The binder covers a largely nonpolar patch on the archaeal small ribosomal subunit protein uS9, formed by helices and a short loop and bordered by charged side chains.

Target sequence: MSKIINTSGKKKTAVARATVKEGKGRIRINSVPLEIYGTELSRLKISEPLLLLPGITDEIDISVEVQGGGYMGQADAIRTAIGRGILNWYNDPKIKDAYLAYDRTLLVNDSRQKEAKKPHGRGARKKFQKSYR

Starting design, a 73-residue helical minibinder: QSEIEELLDEQLRKAKGERQEHIIRKLIRILRYPEHYSSKLVDAIRHALRRILKRGGLSEEIREEIEEVLREQ

The predicted pose of the binder on its target:
Amino acid sequence: MSKIINTSGKKKTAVARATVKEGKGRIRINSVPLEIYGTELSRLKISEPLLLLPGITDEIDISVEVQGGGYMGQADAIRTAIGRGILNWYNDPKIKDAYLAYDRTLLVNDSRQKEAKKPHGRGARKKFQKSYR
Amino acid sequence: QSEIEELLDEQLRKAKGERQEHIIRKLIRILRYPEHYSSKLVDAIRHALRRILKRGGLSEEIREEIEEVLREQ
């Protein structure tokens, strides 16, 4: 009885599809090991769902296929696909609660780009909040 | 205790021997470059490592590694 979990994530035009299987902690993005994938910033972002579960990578393998968008959008999409994949694999409310407390975009696609159509959102008041990362 | 901290604590409690040491060293590596990570994660890791030190049962080498990185914070 082999378990396979398939999940996805999106950011702007980037789309990632994750496959989670029983394994030995191997993580690959477009067939490239995560340890050498992309830039250091991309690897740090992609690793975030794994950092909360440092023992988990020894029990599963994760393969991600990503396409579209730029490298940061791809990193965001991969990050969400992996977070969803891990949660669905374990189906543990403690994992869900920790992920949501950390950053809900681990489980939910970040679609903030679509909010900006209202004129009120572009006014002078938005300038007061630019200093936050 | 945050939800993040509780998740880390559970993993450290359930792990044994070399597996536990492997997890601990991953957490230490994060604390060596705290500016790369969110403060939520860094704080939860500091608390989890202090708690596992207090529980005992760690090799002298791992205990010293934890104490060193926490002293540097």
């Amino acid at each position: 009885m082999s378990k396979i979990i398939n999940t996805s994530g999106k950011k702007k035009t980037a789309v990632a599809r994750a496959t989670v299987k029983e394994g030995k902690g191997r993580i690959r993005i477009n067939s490239v090991p995560l340890e050498i994938y992309g830039t250091e910033l991309s690897r740090l972002k992609i690793s975030e769902p794994l950092l909360l579960l440092p023992g988990i990578t020894d029990e599963i393998d994760i393969s991600v296929e990503v396409q579209g968008g730029g490298y940061m959008g791809q990193a965001d999409a991969i990050r969400t696909a992996i977070g969803r994949g891990i949660l669905n694999w374990y189906n543990d409310p403690k994992i869900k609660d920790a992920y949501l407390a950390y950053d809900r975009t681990l489980l939910v696609n970040d679609s903030r780009q679509k909010e900006a159509k209202k004129p009120h959102g572009r006014g002078a008041r938005k300038k007061f909040q630019k200093s936050y990362r | 205790q945050s939800e993040i901290e509780e998740l880390l604590d559970e993993q450290l409690r359930k792990a044994k021997g070399e597996r536990q040491e492997h997890i601990i060293r991953k957490l230490i590596r994060i604390l060596r470059y705290p500016e790369h990570y969110s403060s939520k994660l860094v704080d939860a890791i500091r608390h989890a490592l202090r708690r596992i030190l207090k529980r005992g049962g760690l090799s002298e080498e791992i205990r010293e590694e934890i104490e060193e990185v926490l002293r540097e914070q």

The binder's first helix lies against target L52, L53 and A98, its second crosses target P54, and the following loop and third helix reach target L44, L51 and Y102. Every structure and outcome here comes from a computer prediction, with nothing measured in the laboratory. Each candidate makes changes to the template, the best binder design so far, and is compared with it.

Q: How does L8Y+E10D fare?

A: It is predicted to bind better. In the first helix, Y8 keeps the leucine's contacts with target L52 and P54 and adds a hydrogen bond to the backbone of target L51. The shorter D10 retains the salt bridge to target K94 and now also rests against it. Either change could contribute, and both pass into the new template.

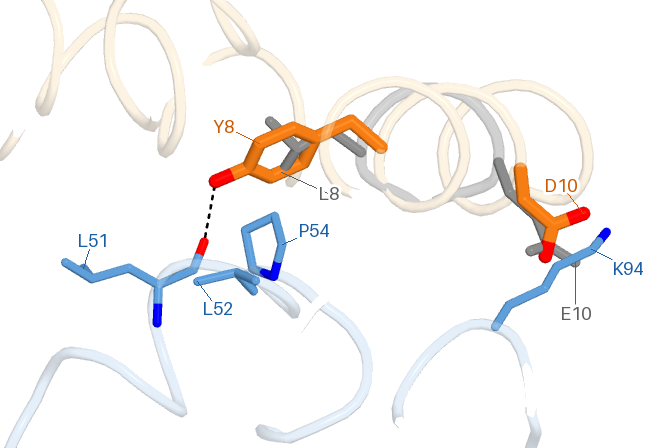
L8Y+E10D beside target L51, L52, P54 and K94, with old side chains gray, new ones orange and target residues blue. In every panel, a dashed line is a polar contact in that particular model; only those that persist from model to model count as bonds in the text.

Q: What follows from D10E+I23E?

A: A large predicted loss, with no reliable placement of the binder. E10 merely restores the starting residue, so suspicion falls on E23, which puts a charge where the second helix meets nonpolar target P54.

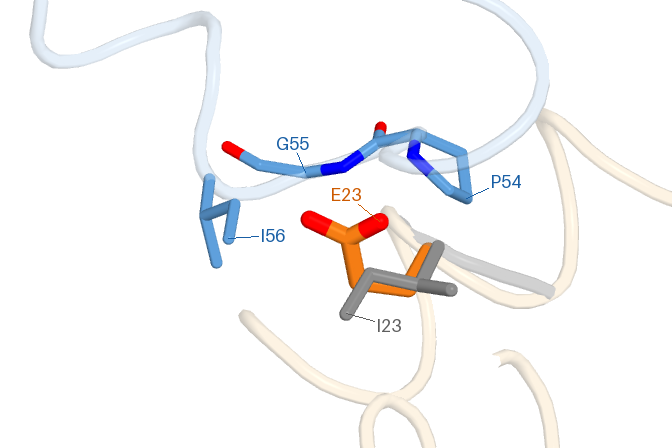
I23E overlaid on the template's pose, near target P54, G55 and I56.

Q: What about R19K+H22K+I23V, all in the second helix?

A: This candidate is expected to be a weaker binder. K19 keeps the salt bridge to target E59 but loses arginine's hydrogen bond to the target G55 backbone, and K22 gives up histidine's hydrogen bond to target D58. V23 still touches target P54 and also meets G55. The lost polar contacts may explain the decline.

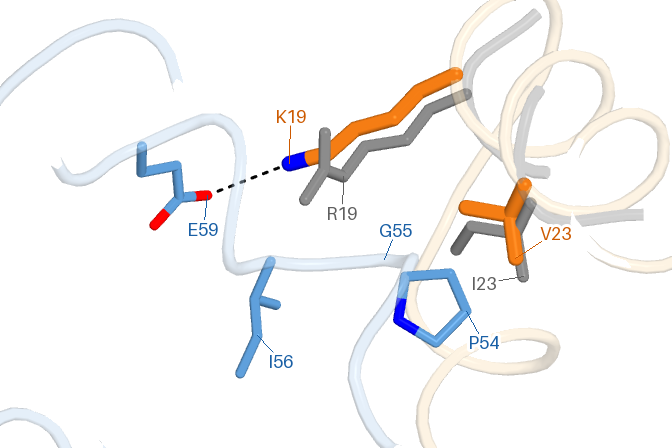
R19K+I23V beside target P54, G55, I56 and E59.

Q: How does I4S+R19W compare?

A: The calculation strongly disfavors it and settles on no trustworthy complex. In the template, I4 nestles among target L52, A98, A101 and Y102, a nonpolar site that a small, polar serine would probably fill poorly. Tryptophan cannot replace the salt bridge from R19 to target E59.

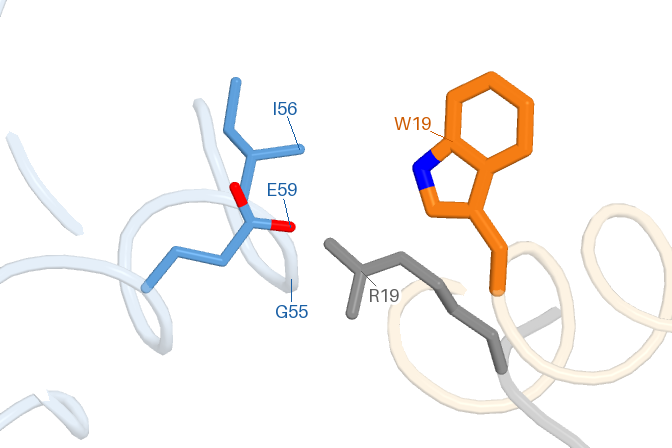
R19W overlaid on the template's pose, near target G55, I56 and E59.

Q: What happens with Q11E+L41Y?

A: It is predicted to bind far worse, and its position is uncertain. Q11, in the first helix, hydrogen-bonds to the target L52 backbone, and glutamate lacks its amide donor. In the third helix, tyrosine may be too bulky for the space L41 occupies against target L51, L52 and Y102.

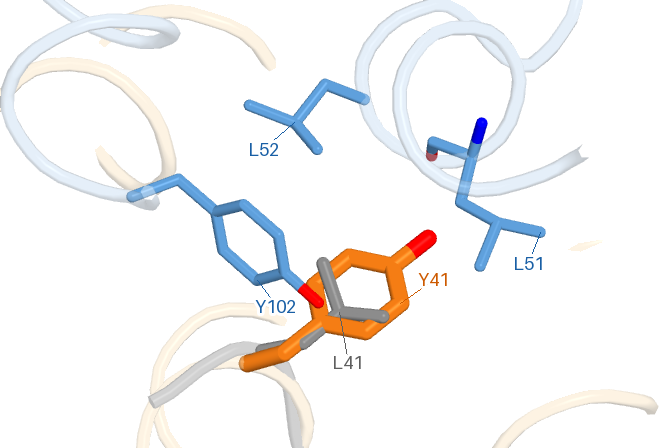
L41Y overlaid on the template's pose, near target L51, L52 and Y102.

Q: Where does Y8F+L41M+E61R land?

A: The calculation rates it about level with the template, which stays. F8 loses the hydrogen bond to target L51 but still covers L52 and P54, suggesting that this bond is dispensable. Flexible, nonpolar M41 keeps the leucine's partners. Position 61, in the fourth helix, makes no lasting target contact before or after.

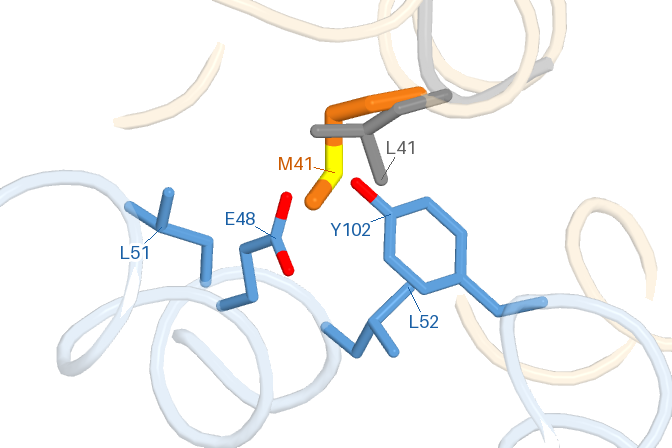
L41M beside target E48, L51, L52 and Y102.

Q: What does Q11R+Y37F do?

A: It brings a large predicted loss and no dependable binding arrangement. Arginine may be too long to reproduce the hydrogen bond from Q11 to target L52. In the loop, F37 keeps the ring that lay against target L44 and L51 but drops the hydroxyl. Their effects cannot be separated.

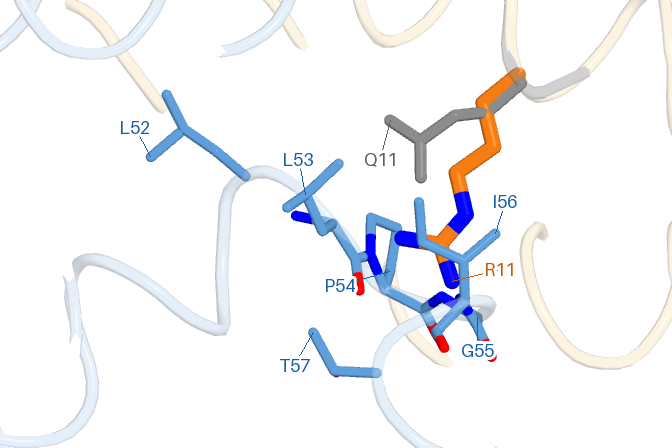
Q11R overlaid on the template's pose, near target L52, L53, P54, G55, I56 and T57.

Q: How is L7F+D10E+R13K judged?

A: It is expected to be a much weaker binder, with no clear docking position. L7 sits enclosed by target L52, L53, K94, I95 and A98, where a rigid ring may not fit. The other changes, further along the first helix, preserve their charges near target K94 and seem milder.

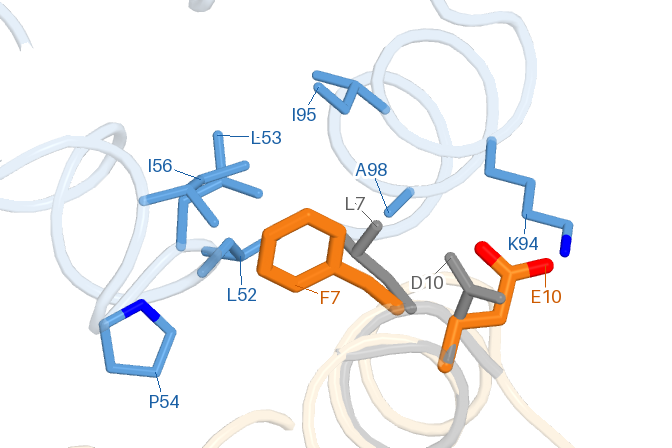
L7F+D10E overlaid on the template's pose, near target L52, L53, P54, I56, K94, I95 and A98.

Q: What comes of E3W+I23M+S38Y?

A: It is heavily disfavored by the calculation, and the binder docks differently. Position 3 leaves target D97 and A101 for L34 and E35. Position 23 leaves target P54 and only grazes L44, while loop position 38 moves from target Y102 to P54. The new rings may favor this rearrangement, but the contacts do not reveal its cause.

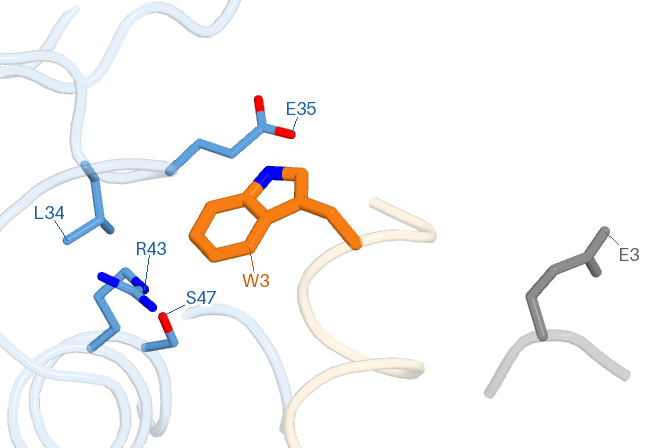
E3W near target L34, E35, R43 and S47, with the template overlaid on the candidate's pose.

Q: And Q11A+K26V?

A: Predicted binding is far worse, again in a different orientation. A11 has no lasting target contact, whereas glutamine engaged target L52 and L53. In the second helix, K26 lay against target P54 and formed a salt bridge with D58; V26 meets target Y102 instead. These polar links may have helped orient the binder.

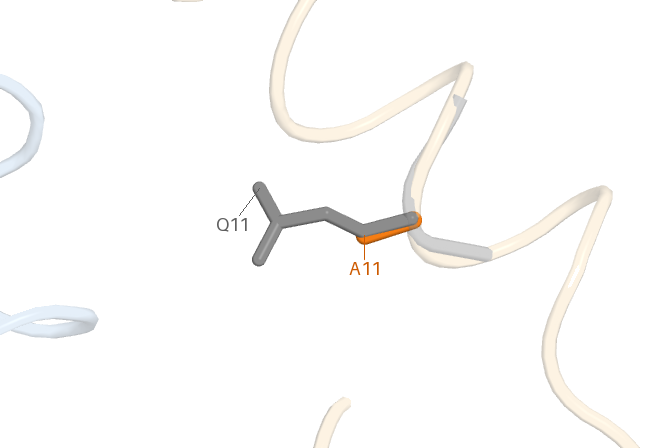
Q11A, with the template overlaid on the candidate's pose and no target residue close enough to draw.

Q: What is the outcome for R19F+I23F+L41M?

A: The predicted loss is large, and the model cannot place the binder with confidence. M41 appeared earlier without evident harm, which points toward the phenylalanines. F19 cannot pair with target E59, and F23 may crowd target P54.

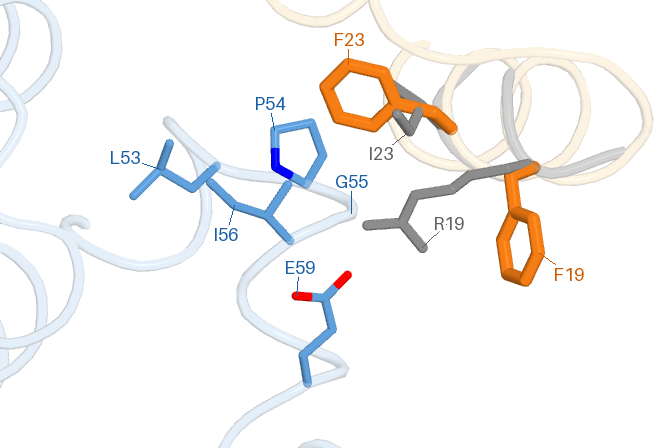
R19F+I23F overlaid on the template's pose, near target L53, P54, G55, I56 and E59.

Q: How does E3D+D10E+R19Y perform?

A: The calculation disfavors it sharply, leaving the complex unresolved. The acidic swaps, beside target D97 and K94 respectively, are conservative. R19Y is the likelier problem, since tyrosine can hydrogen-bond but offers target E59 no positive charge.

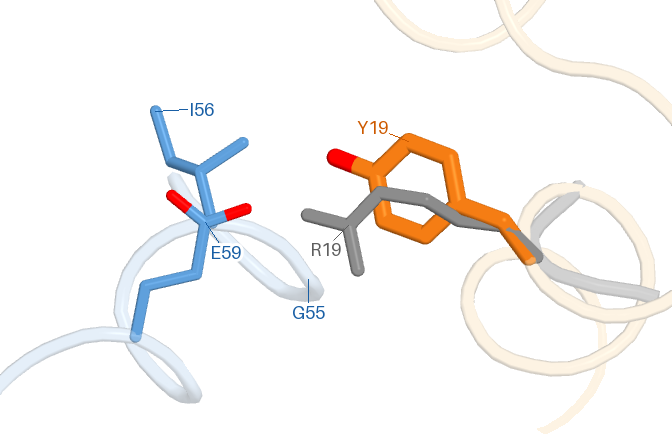
R19Y overlaid on the template's pose, near target G55, I56 and E59.

Q: What does Y8W+K26H+S38T yield?

A: A much weaker expected binder, whose placement is doubtful. W8 may overfill the site by target L52 and P54. Shorter and mostly neutral, H26 is unlikely to keep the salt bridge to target D58, and T38 adds a branch beside target Y102. Any of these could contribute.

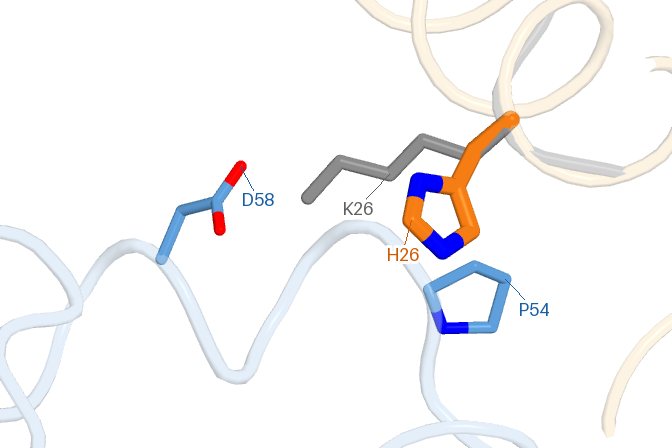
K26H overlaid on the template's pose, near target P54 and D58.

Q: What is the verdict on D10S+R19Q+L27N?

A: It is predicted to bind much worse, and no convincing complex emerges. S10 and Q19 remove the charges that paired with target K94 and E59. N27 puts a polar amide where leucine, in the second helix, covered target P54. Both charge pairing and nonpolar contact plausibly suffer.

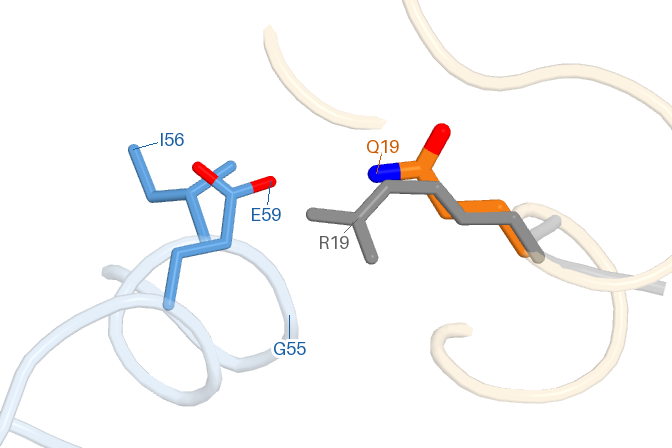
R19Q overlaid on the template's pose, near target G55, I56 and E59.

Q: What results from R19V+Y37R?

A: A steep predicted loss, without a reliable structure for the pair. Valine has neither the reach nor the charge to engage target E59, and R37 replaces an aromatic ring with a charged group beside nonpolar target L44 and L51.

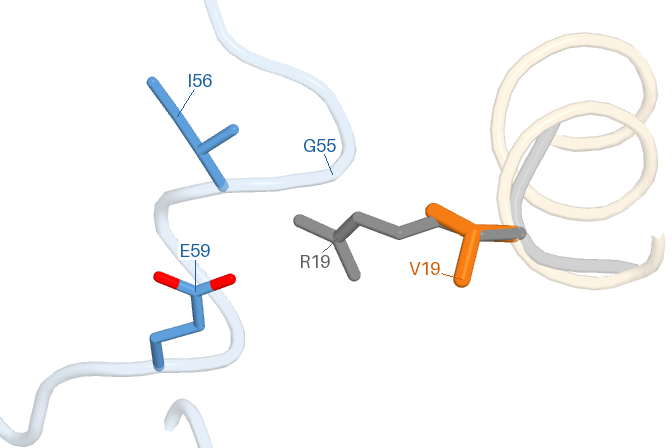
R19V overlaid on the template's pose, near target G55, I56 and E59.

Q: How does L7R+R19N+I23L turn out?

A: It is strongly disfavored by the calculation, with the binder's location uncertain. R7 would carry a positive charge into the leucine's nonpolar pocket, close to target K94, and N19 cannot form a salt bridge with target E59. These changes obscure any effect of L23 beside target P54.

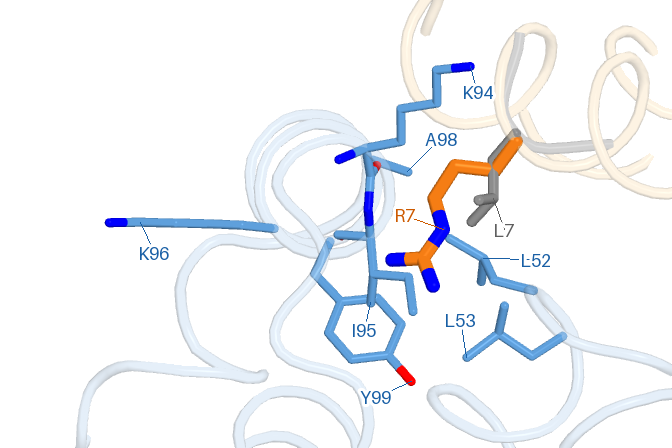
L7R overlaid on the template's pose, near target L52, L53, K94, I95, K96, A98 and Y99.

Q: What does E3P+K26R+Y33R bring?

A: A predicted gain, so all its changes enter the template. R26 keeps the lysine's contact with target P54 and salt bridge to D58, and adds a hydrogen bond to the P54 backbone. P3 still touches target D97 and A101, but without a negative charge next to the aspartate. In the loop, R33 just brushes target E40, where tyrosine had no lasting contact, while S38 loses touch with target Y102. R26 and P3 offer plausible explanations, though neither is tested alone.

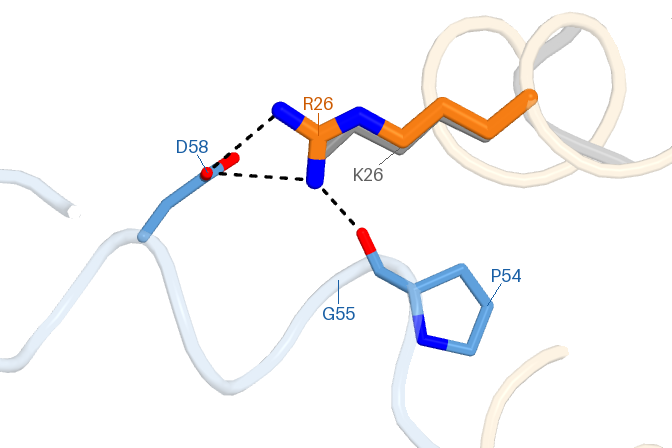
K26R beside target P54, G55 and D58.

The best design overall combines L8Y+E10D with E3P+K26R+Y33R. It has a confidently modelled interface and is predicted to bind better than the starting design.

Final sequence: QSPIEELYDDQLRKAKGERQEHIIRRLIRILRRPEHYSSKLVDAIRHALRRILKRGGLSEEIREEIEEVLREQ

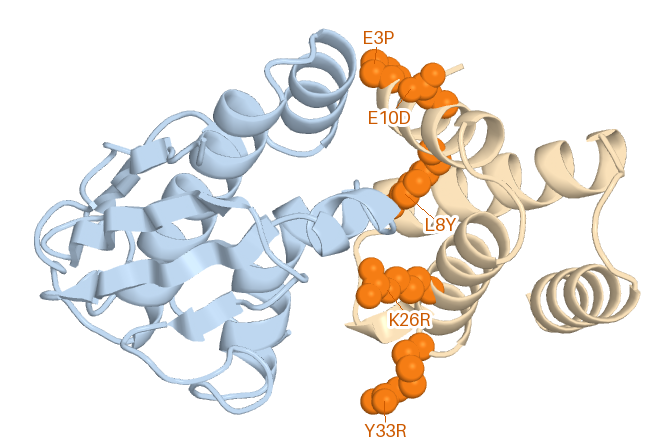
The whole final complex, with the target pale blue, the binder pale orange and side chains that differ from the start as orange spheres.

For this target, the predictions favor a close-fitting nonpolar center edged with polar contacts, although the grouped changes make each preference an inference. Binder I4 and L7 supply aliphatic side chains around target L52 and A98, I23 and L27 cover target P54, and I30 and Y37 cover target L51. Position 8 suits tyrosine or phenylalanine, and position 41 leucine or methionine.

At the edges, the favored binder residues are aspartate at 10 for target K94, glutamine at 11 for the target L52 backbone, histidine at 22 and arginine at 26 for target D58, and arginine at 19 for target E59. R19 keeps that salt bridge in the final design, though not its hydrogen bond to target G55. The predictions argue against charged or small polar side chains in the nonpolar center, aromatic rings at binder positions 7, 23 and 41, replacing Q11, and removing the positive charge at 19 or 26.